The target is a DapH/DapD/GlmU-related protein from Clostridia.

Target sequence: MWIGHNAVIMAGVTLGHGAVVGAGAVVTHDVAPYEIVGGVPARHIGWRYGEDTIAALLRIQWWDWSHEELQERLRDFDDVASFCAKYDTGVR

Starting minibinder: SESLMEREFKKKLKKVPKGEPQVFEVKEHRLAVLITKEGLMVFGPKKYSKEAIELIKLMVELHNEFFENQ

Co-folded model of the target and the binder:
């Protein structure tokens, strides 16, 4: 998930994996996986990815990577299309 | 008082302005945090425990405080 600078997350709020909290947002309610929220109070802006991309990310399971793998692959997170093309190739 | 985790996270924050983004690991909660000037990228389990969410909130607060030009 991404949490921008100066974001505030209220007590009891749950954040889904891959969620995006915009900079300066005040999050007062739960954020779904891959949901984008922003503003004060934070509200739904959109979804980070379309259904096919989310399915690819679920197959890749990047959340299970070791910290060494994450360090080696950090630049690949810059573009989701390239990321999925690289890692959703049946490496399993 | 300040936990060991808080102290170690703050050490990583100090390196960010003058170097590459830093990775901070919390193995207990299966978290890896990419620390940048613009925010935190959190890599964790598919479902975050309440304890992990509280820890993420603490790291966000420390990041905010550090980058307010204190």
């Amino acid at each position: 998930m991404w949490i921008g600078h100066n974001a505030v997350i209220m007590a009891g709020v749950t954040l889904g994996h891959g969620a995006v909290v915009g900079a300066g947002a005040v999050v007062t309610h739960d954020v779904a996986p891959y949901e984008i929220v922003g503003g004060v109070p934070a509200r739904h802006i959109g979804w980070r990815y379309g259904e096919d991309t989310i399915a690819a990310l679920l197959r890749i399971q990047w959340w299970d990577w070791s910290h060494e793998e994450l360090q080696e692959r950090l630049r690949d997170f810059d573009d989701v299309a390239s990321f999925c093309a690289k890692y959703d190739t049946g490496v399993r | 008082s300040e936990s060991l985790m808080e102290r170690e996270f703050k050490k990583k924050l100090k390196k960010v302005p003058k170097g590459e983004p830093q990775v901070f690991e919390v193995k207990e909660h299966r978290l890896a945090v990419l620390i940048t000037k613009e925010g935190l990228m959190v890599f964790g389990p598919k479902k975050y425990s309440k304890e992990a969410i509280e820890l993420i909130k603490l790291m966000v607060e420390l990041h905010n405080e550090f980058f307010e030009n204190q």

All structures and outcomes here came from computational predictions, not from measured binding.

## Variant 1

Leu34Ile + Lys37Ile edited the starting binder, which was the initial reference (the best design so far). Leu34 had packed against target Leu74, while Lys37 grazed target His5. Predicted affinity fell sharply. The variant had no reliable pose, so neither edit could be singled out.

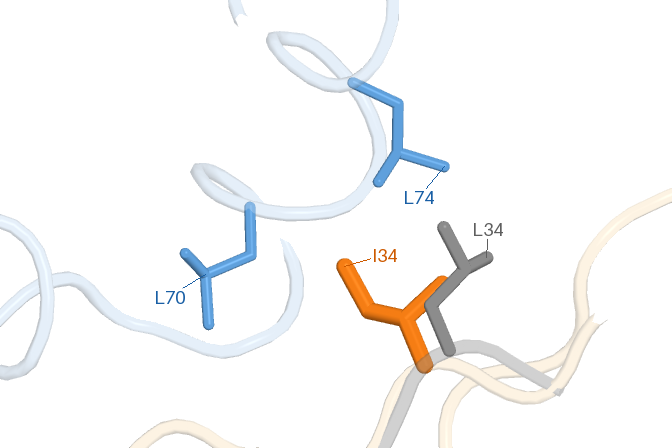
Leu34Ile near target Leu70 and Leu74, with the old side chain gray, the new one orange and target residues blue. Each close-up shows one of several predicted models, with close polar atoms joined by dashes; some don't hold up in repeat predictions, and the text doesn't count them.

## Variant 2

In Glu25Gln + Lys27Leu + Tyr48Trp, Glu25 had hydrogen-bonded and packed with target His67, which Lys27 brushed. Tyr48 had rested on target Met1 and His17. Modelled affinity dropped steeply, and the binder's placement became uncertain. The larger tryptophan ring may have fitted poorly.

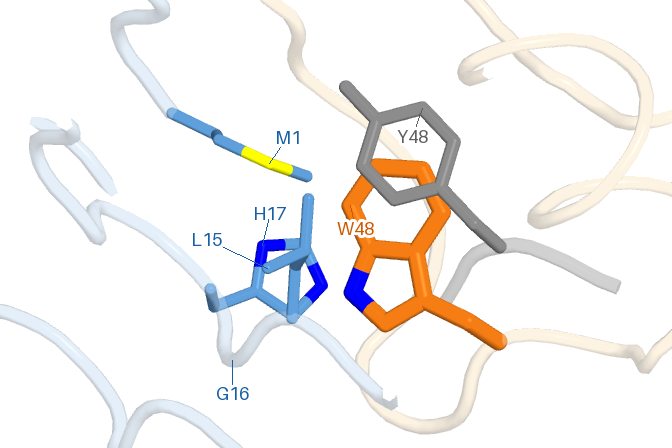
Tyr48Trp with target Met1, Leu15 and His17.

## Variant 3

Gly39Ser + Lys57Ile replaced a glycine lying lightly along target Trp2 to His5, and a lysine that packed on target Ile9 and hydrogen-bonded to the Met10 backbone. The prediction was a large decline, with no dependable pose. Isoleucine lacks that side-chain donor, and serine may have crowded the target strand.

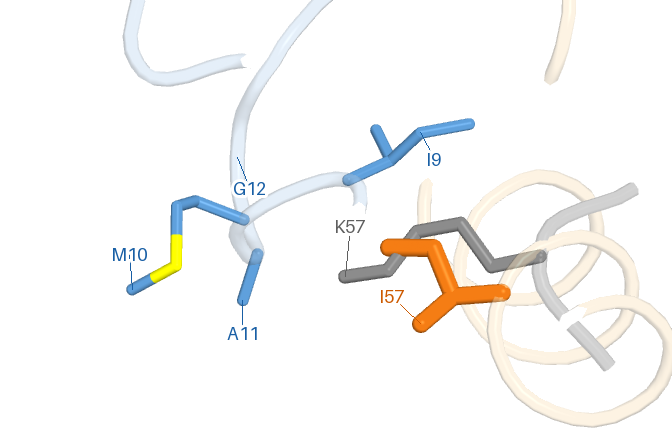
Lys57Ile beside target Ile9 to Gly12.

## Variant 4

In Glu25Gln + Leu34Lys + Leu40Ile, the old residues had contacted target His67, Leu74 and the Ile3 backbone, respectively. These edits boosted predicted binding, and all were carried into the new reference.

Gln25 hydrogen-bonded to target Gln71, Lys34 formed a salt bridge with target Asp78, and Ile40 kept the backbone hydrogen bond. Lysine could plausibly reach a charge that leucine had left unused, while β-branched isoleucine generally suits strands. The individual contributions were not separated.

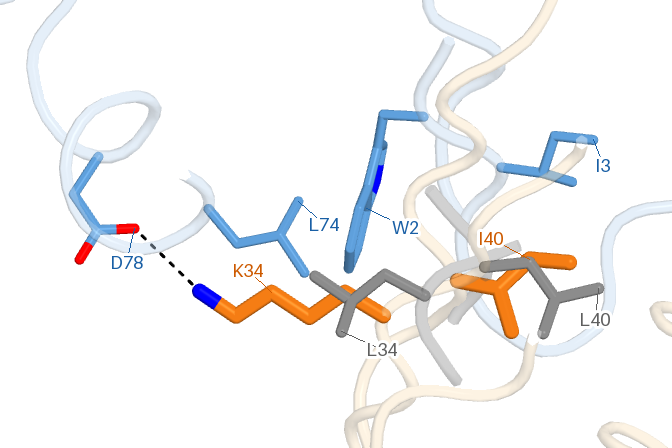
Leu40Ile + Leu34Lys with target Trp2, Ile3, Leu74 and Asp78.

## Variant 5

Lys34Tyr + Val60Gly replaced the partner of target Asp78 and a helix residue packed on target Ile3. Binding was expected to be much weaker, and no convincing complex emerged. Tyrosine cannot form the salt bridge, while glycine removes packing and tends to destabilize helices, so either could have hurt.

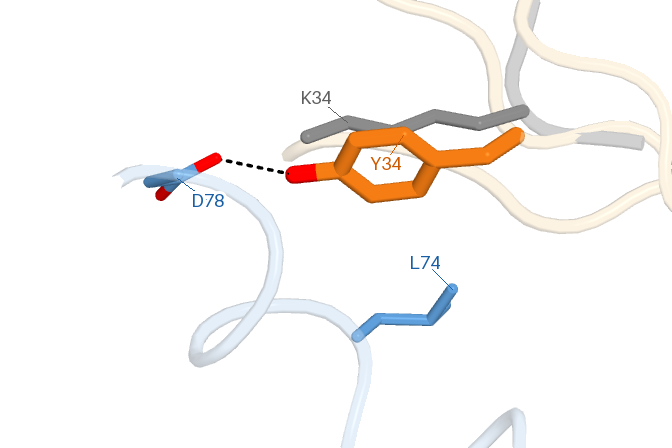
Lys34Tyr near target Leu74 and Asp78.

## Variant 6

In Phe43Gln + Phe67Gln, Phe43 had sat against target Trp62, Leu70, Leu74 and Phe77, whereas Phe67 only skimmed target His5. The variant was predicted to associate far less readily than the reference, and its pose was unresolved. Putting a polar amide into the hydrophobic patch at position 43 was the likelier problem.

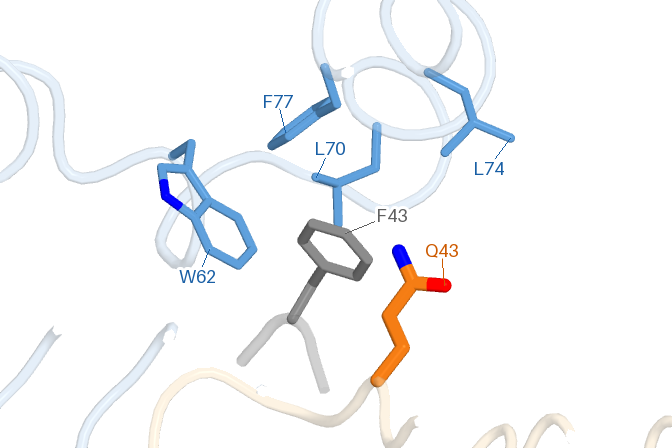
Phe43Gln among target Trp62, Leu70, Leu74 and Phe77.

## Variant 7

Glu38Lys + Ile40Leu changed residues with backbone hydrogen bonds to target His5 and Ile3, respectively. Glu38 had also packed on target Trp2. Computed affinity fell a long way, leaving no trustworthy pose. Both new residues could still offer those backbone bonds, so the contacts gave no clear explanation.

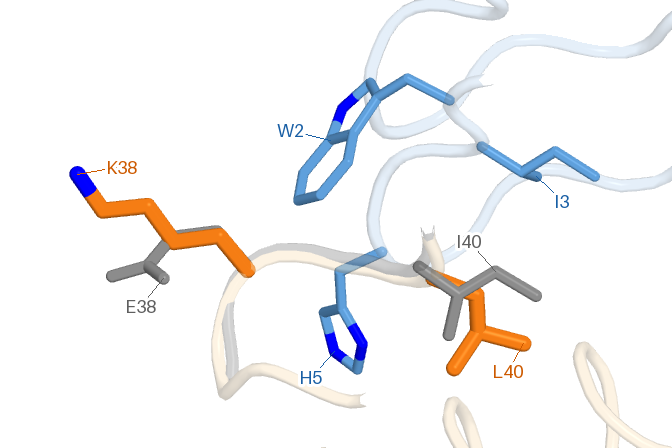
Glu38Lys + Ile40Leu along target Trp2, Ile3 and His5.

## Variant 8

In Met41Glu + Val60Ile, Met41 had packed on target Trp2 and Val60 on target Ile3. Predicted affinity climbed substantially, and the reference took on both edits.

Glu41 still lay against Trp2 but added a salt bridge to target Arg48. Ile60 stayed on Ile3, and binder Ile56 gained packing on target Met1. Glutamate probably suited this site because its methylenes could cover the ring while its carboxylate reached the arginine. The extra carbon of Ile60 may also have filled space.

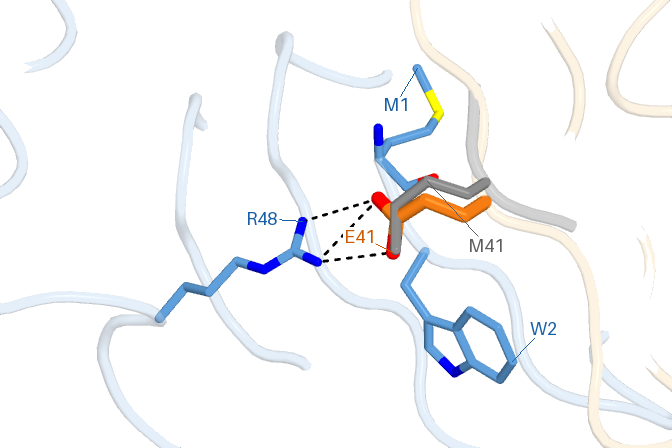
Met41Glu with target Met1, Trp2 and Arg48.

## Variant 9

In Lys37Arg + Lys46Ile, Lys37 had been marginally in contact with target His5. Lys46 had packed on target His17 and Trp63 and hydrogen-bonded to His17 through its backbone. The computed result was a major decline, without a settled pose. A short, branched isoleucine may have been unable to lie along those rings.

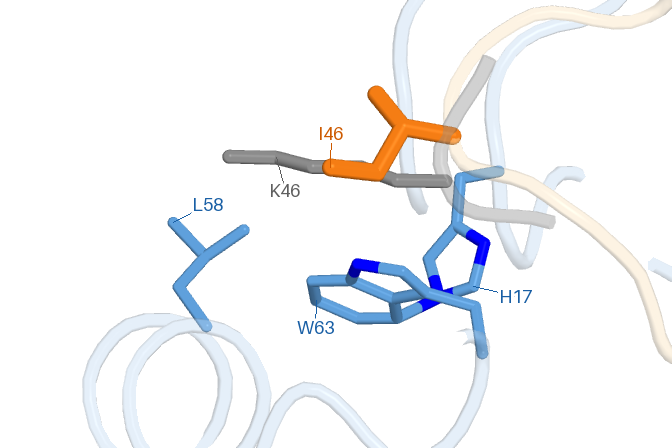
Lys46Ile near target His17 and Trp63.

## Variant 10

Gly39Glu + Phe43Ser replaced the glycine alongside target Trp2 to His5 and the ring against target Trp62, Leu70, Leu74 and Phe77. The pair greatly reduced predicted binding, and no pose was credible. Serine would leave the hydrophobic patch uncovered, and glutamate may have needed more room than position 39 offered.

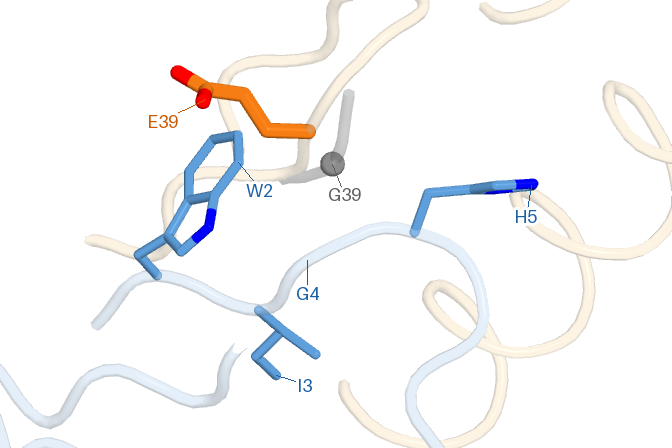
Gly39Glu, laid onto the reference pose, beside target Trp2 to His5.

## Variant 11

In Ile40Ser + Glu41Trp + Lys46Glu, the old residues had contacted the target at the Ile3 backbone, at Trp2 and Arg48, and at His17 and Trp63, respectively. Modelled binding became much weaker, with no reliable placement. Losing the Arg48 salt bridge, weakening the strand and reversing the charge at 46 were all possible causes.

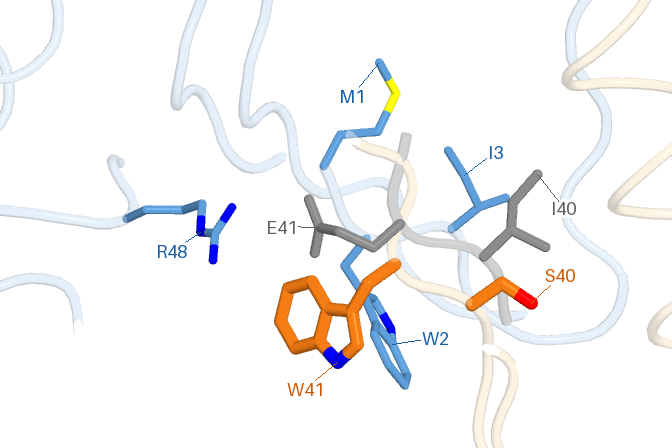
Glu41Trp + Ile40Ser with target Met1 to Ile3 and Arg48.

## Variant 12

In Gln25Val + Glu38Lys + Ile40Leu, Gln25 had by now been hydrogen-bonding and packing with target His67. Glu38 and Ile40 had paired with the target's His5 and Ile3 backbone, with Glu38 also on Trp2. The variant was expected to associate far less readily.

Val25 packed on target His67 and Gln71 without a hydrogen bond, while Lys38 and Leu40 kept their predecessors' contacts. Elsewhere, binder Tyr48 lost target His17, binder Ile53 lost target Leu15, and binder Asn64 lost its bond to the target Ala7 backbone. This suggested that the binder had shifted.

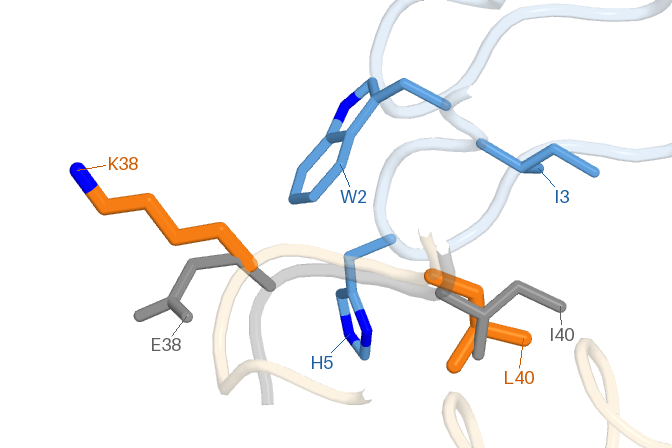
Glu38Lys + Ile40Leu beside target Trp2, Ile3 and His5.

## Variant 13

In Arg30Met + Ile40Val + Ile60Phe, Arg30 had hydrogen-bonded to the target Trp65 backbone, Ile40 had paired with target Ile3, and Ile60 had packed on it. Predicted affinity fell heavily, and the pose was uncertain. Methionine could not replace arginine's hydrogen bond, and phenylalanine may have overfilled the space at 60.

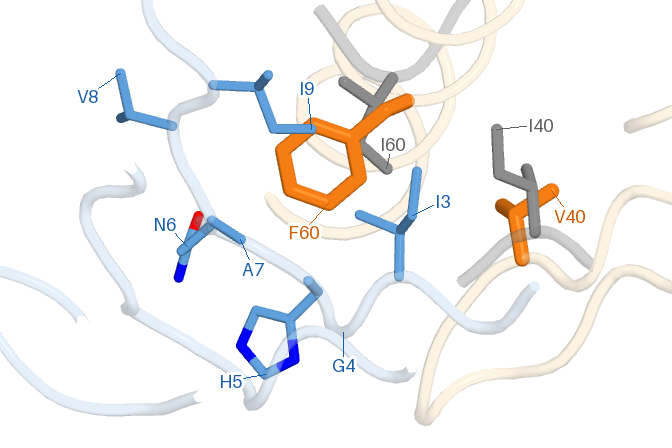
Ile60Phe + Ile40Val along target Ile3 to Ile9.

## Variant 14

In Leu31Gln + Ala32Gln + Glu41Asp, Leu31 and Ala32 had grazed target His67 and Leu70, respectively, while Glu41 engaged target Trp2 and Arg48. Computed affinity slid far below the reference, with no firm pose. Aspartate may have been too short to reach Arg48, though the glutamines could also have disturbed the binder's sheet.

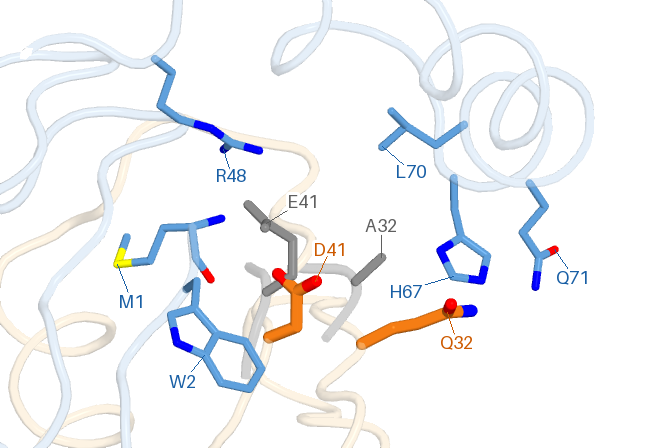
Glu41Asp + Ala32Gln with target Trp2, Arg48, His67 and Leu70.

## Variant 15

Ile40Leu + Glu41Met restored two starting residues. Ile40 had paired with target Ile3, and Glu41 had contacted target Trp2 and Arg48. The prediction was a marked decline from the reference.

Leu40 kept the backbone bond and Met41 packed on Trp2, but the salt bridge was gone. With Ile60 still present, this supported a role for Glu41, although Leu40 may have shared the cost.

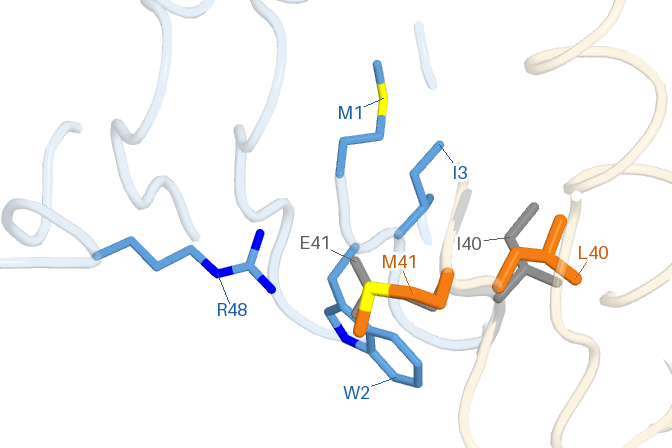
Glu41Met + Ile40Leu with target Met1 to Ile3 and Arg48.

## Variant 16

In Gln25Ser + Val42Lys + Glu68Leu, Gln25 had bonded to target His67, Val42 had paired and packed with target Met1, and Glu68 had brushed target His5. The edits strongly reduced modelled binding and left the pose in doubt. Serine may have lacked reach, and lysine put a charge at a hydrophobic contact.

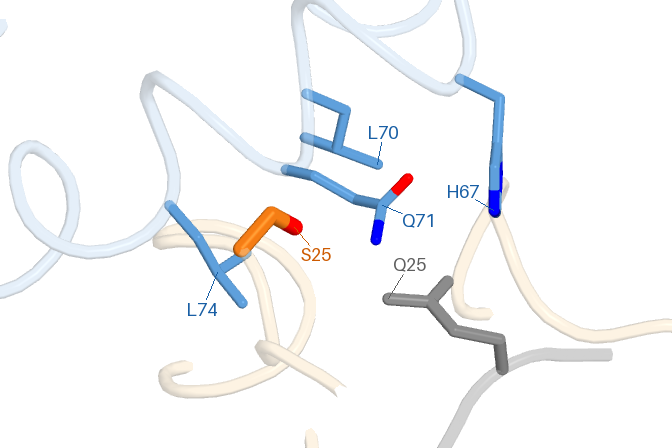
Gln25Ser, laid onto the reference pose, near target His67 and Gln71.

## Variant 17

In Glu38Val + Ile40Phe + Tyr48Phe, the old residues had contacted the target at Trp2 and His5, at the Ile3 backbone, and at Met1 and His17, respectively. Binding was predicted to be much weaker.

Val38 kept the contacts of Glu38, and Phe40 added packing on target Ile3. Binder Glu41 gained packing and a hydrogen bond with target Met1, and binder Ile60 reached target Ile9. However, Phe48 lost target His17, and binder Ile53 left target Leu15. The hydrogen bonds from binder Gln25 to target His67 and from binder Lys46 to His17 also vanished. The bulkier Phe40 may have displaced the binder, trading outer contacts for central ones.

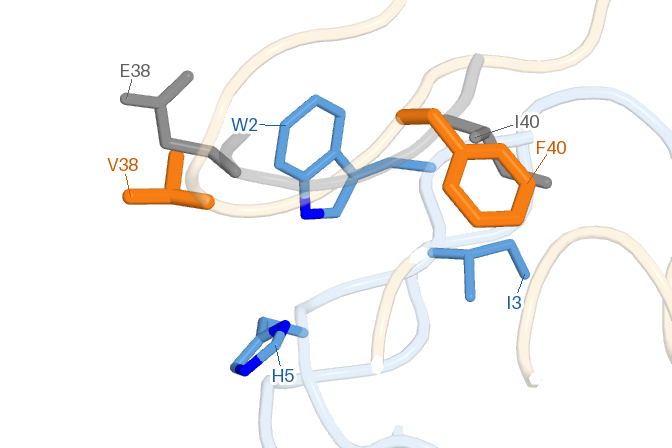
Glu38Val + Ile40Phe beside target Trp2, Ile3 and His5.

## Variant 18

In Glu38Leu + Val42Leu + Lys46Met, Glu38 had contacted target Trp2 and His5, Val42 target Met1, and Lys46 target His17 and Trp63. The variant was computed to associate far less readily, with no dependable pose. The old contacts did not reveal why, but extra hydrophobicity was evidently not enough.

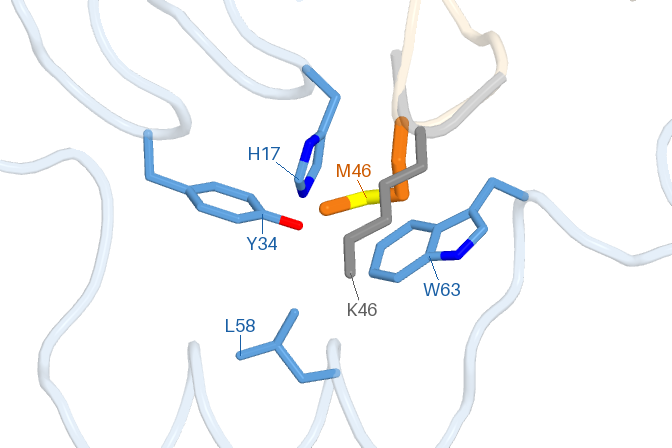
Lys46Met, laid onto the reference pose, near target His17 and Trp63.

## Variant 19

Ile40Val + Phe43Leu shrank the residue paired with target Ile3 and the one against target Trp62, Leu70, Leu74 and Phe77. Predicted affinity fell sharply, and no reliable complex formed in the model. Leucine may have covered the patch less well than a ring, though Val40 could have contributed.

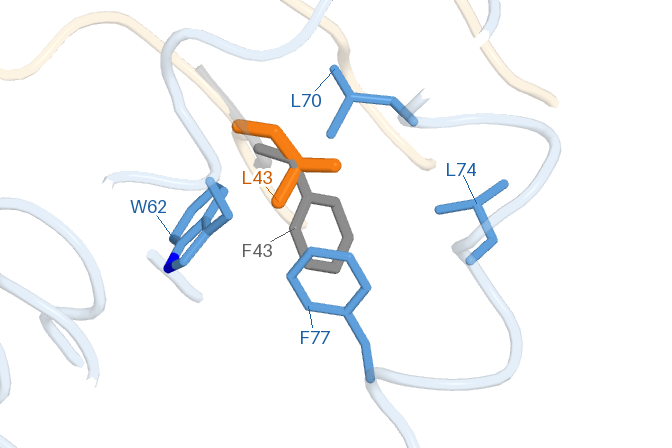
Phe43Leu among target Trp62, Leu70, Leu74 and Phe77.

## What the predictions favored

The best design was variant 8, carrying Glu25Gln + Leu34Lys + Leu40Ile + Met41Glu + Val60Ile. It was predicted to bind far better than the start, through a confidently modelled interface.

Final binder: SESLMEREFKKKLKKVPKGEPQVFQVKEHRLAVKITKEGIEVFGPKKYSKEAIELIKLMIELHNEFFENQ

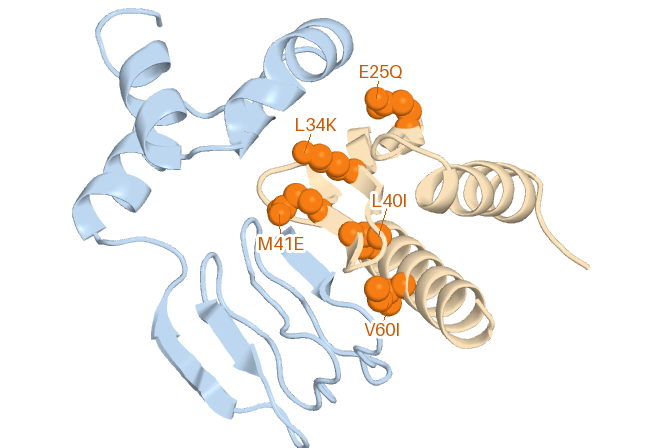
The final complex, with the target pale blue, the binder pale orange and side chains that differ from the start as orange spheres.

The predictions favored a binder whose residues 38 to 42 paired backbone to backbone with target Met1 to His5, using a small Gly39 and β-branched Ile40 and Val42. Beside this strand, aromatic Phe43 covered target Trp62, Leu70, Leu74 and Phe77. Aliphatic Ile53, Ile56 and Ile60 on the binder's helix met target Leu15, Met1 and Ile3.

Around that core, the models preferred long, complementary charges: binder Glu41 for target Arg48 and binder Lys34 for target Asp78. Binder Lys46 and Tyr48 held target His17, while hydrogen-bonding side chains at 25, 30, 63 and 64 met target His67, Trp65, His5 and the Asn6–Ala7 backbone, respectively.

Since edits always came in groups, no single substitution was proven decisive. Still, the predictions argued against shrinking Phe43, giving Gly39 a side chain, replacing Ile40 or Lys46, putting glycine or a ring at 60, and giving up either salt bridge.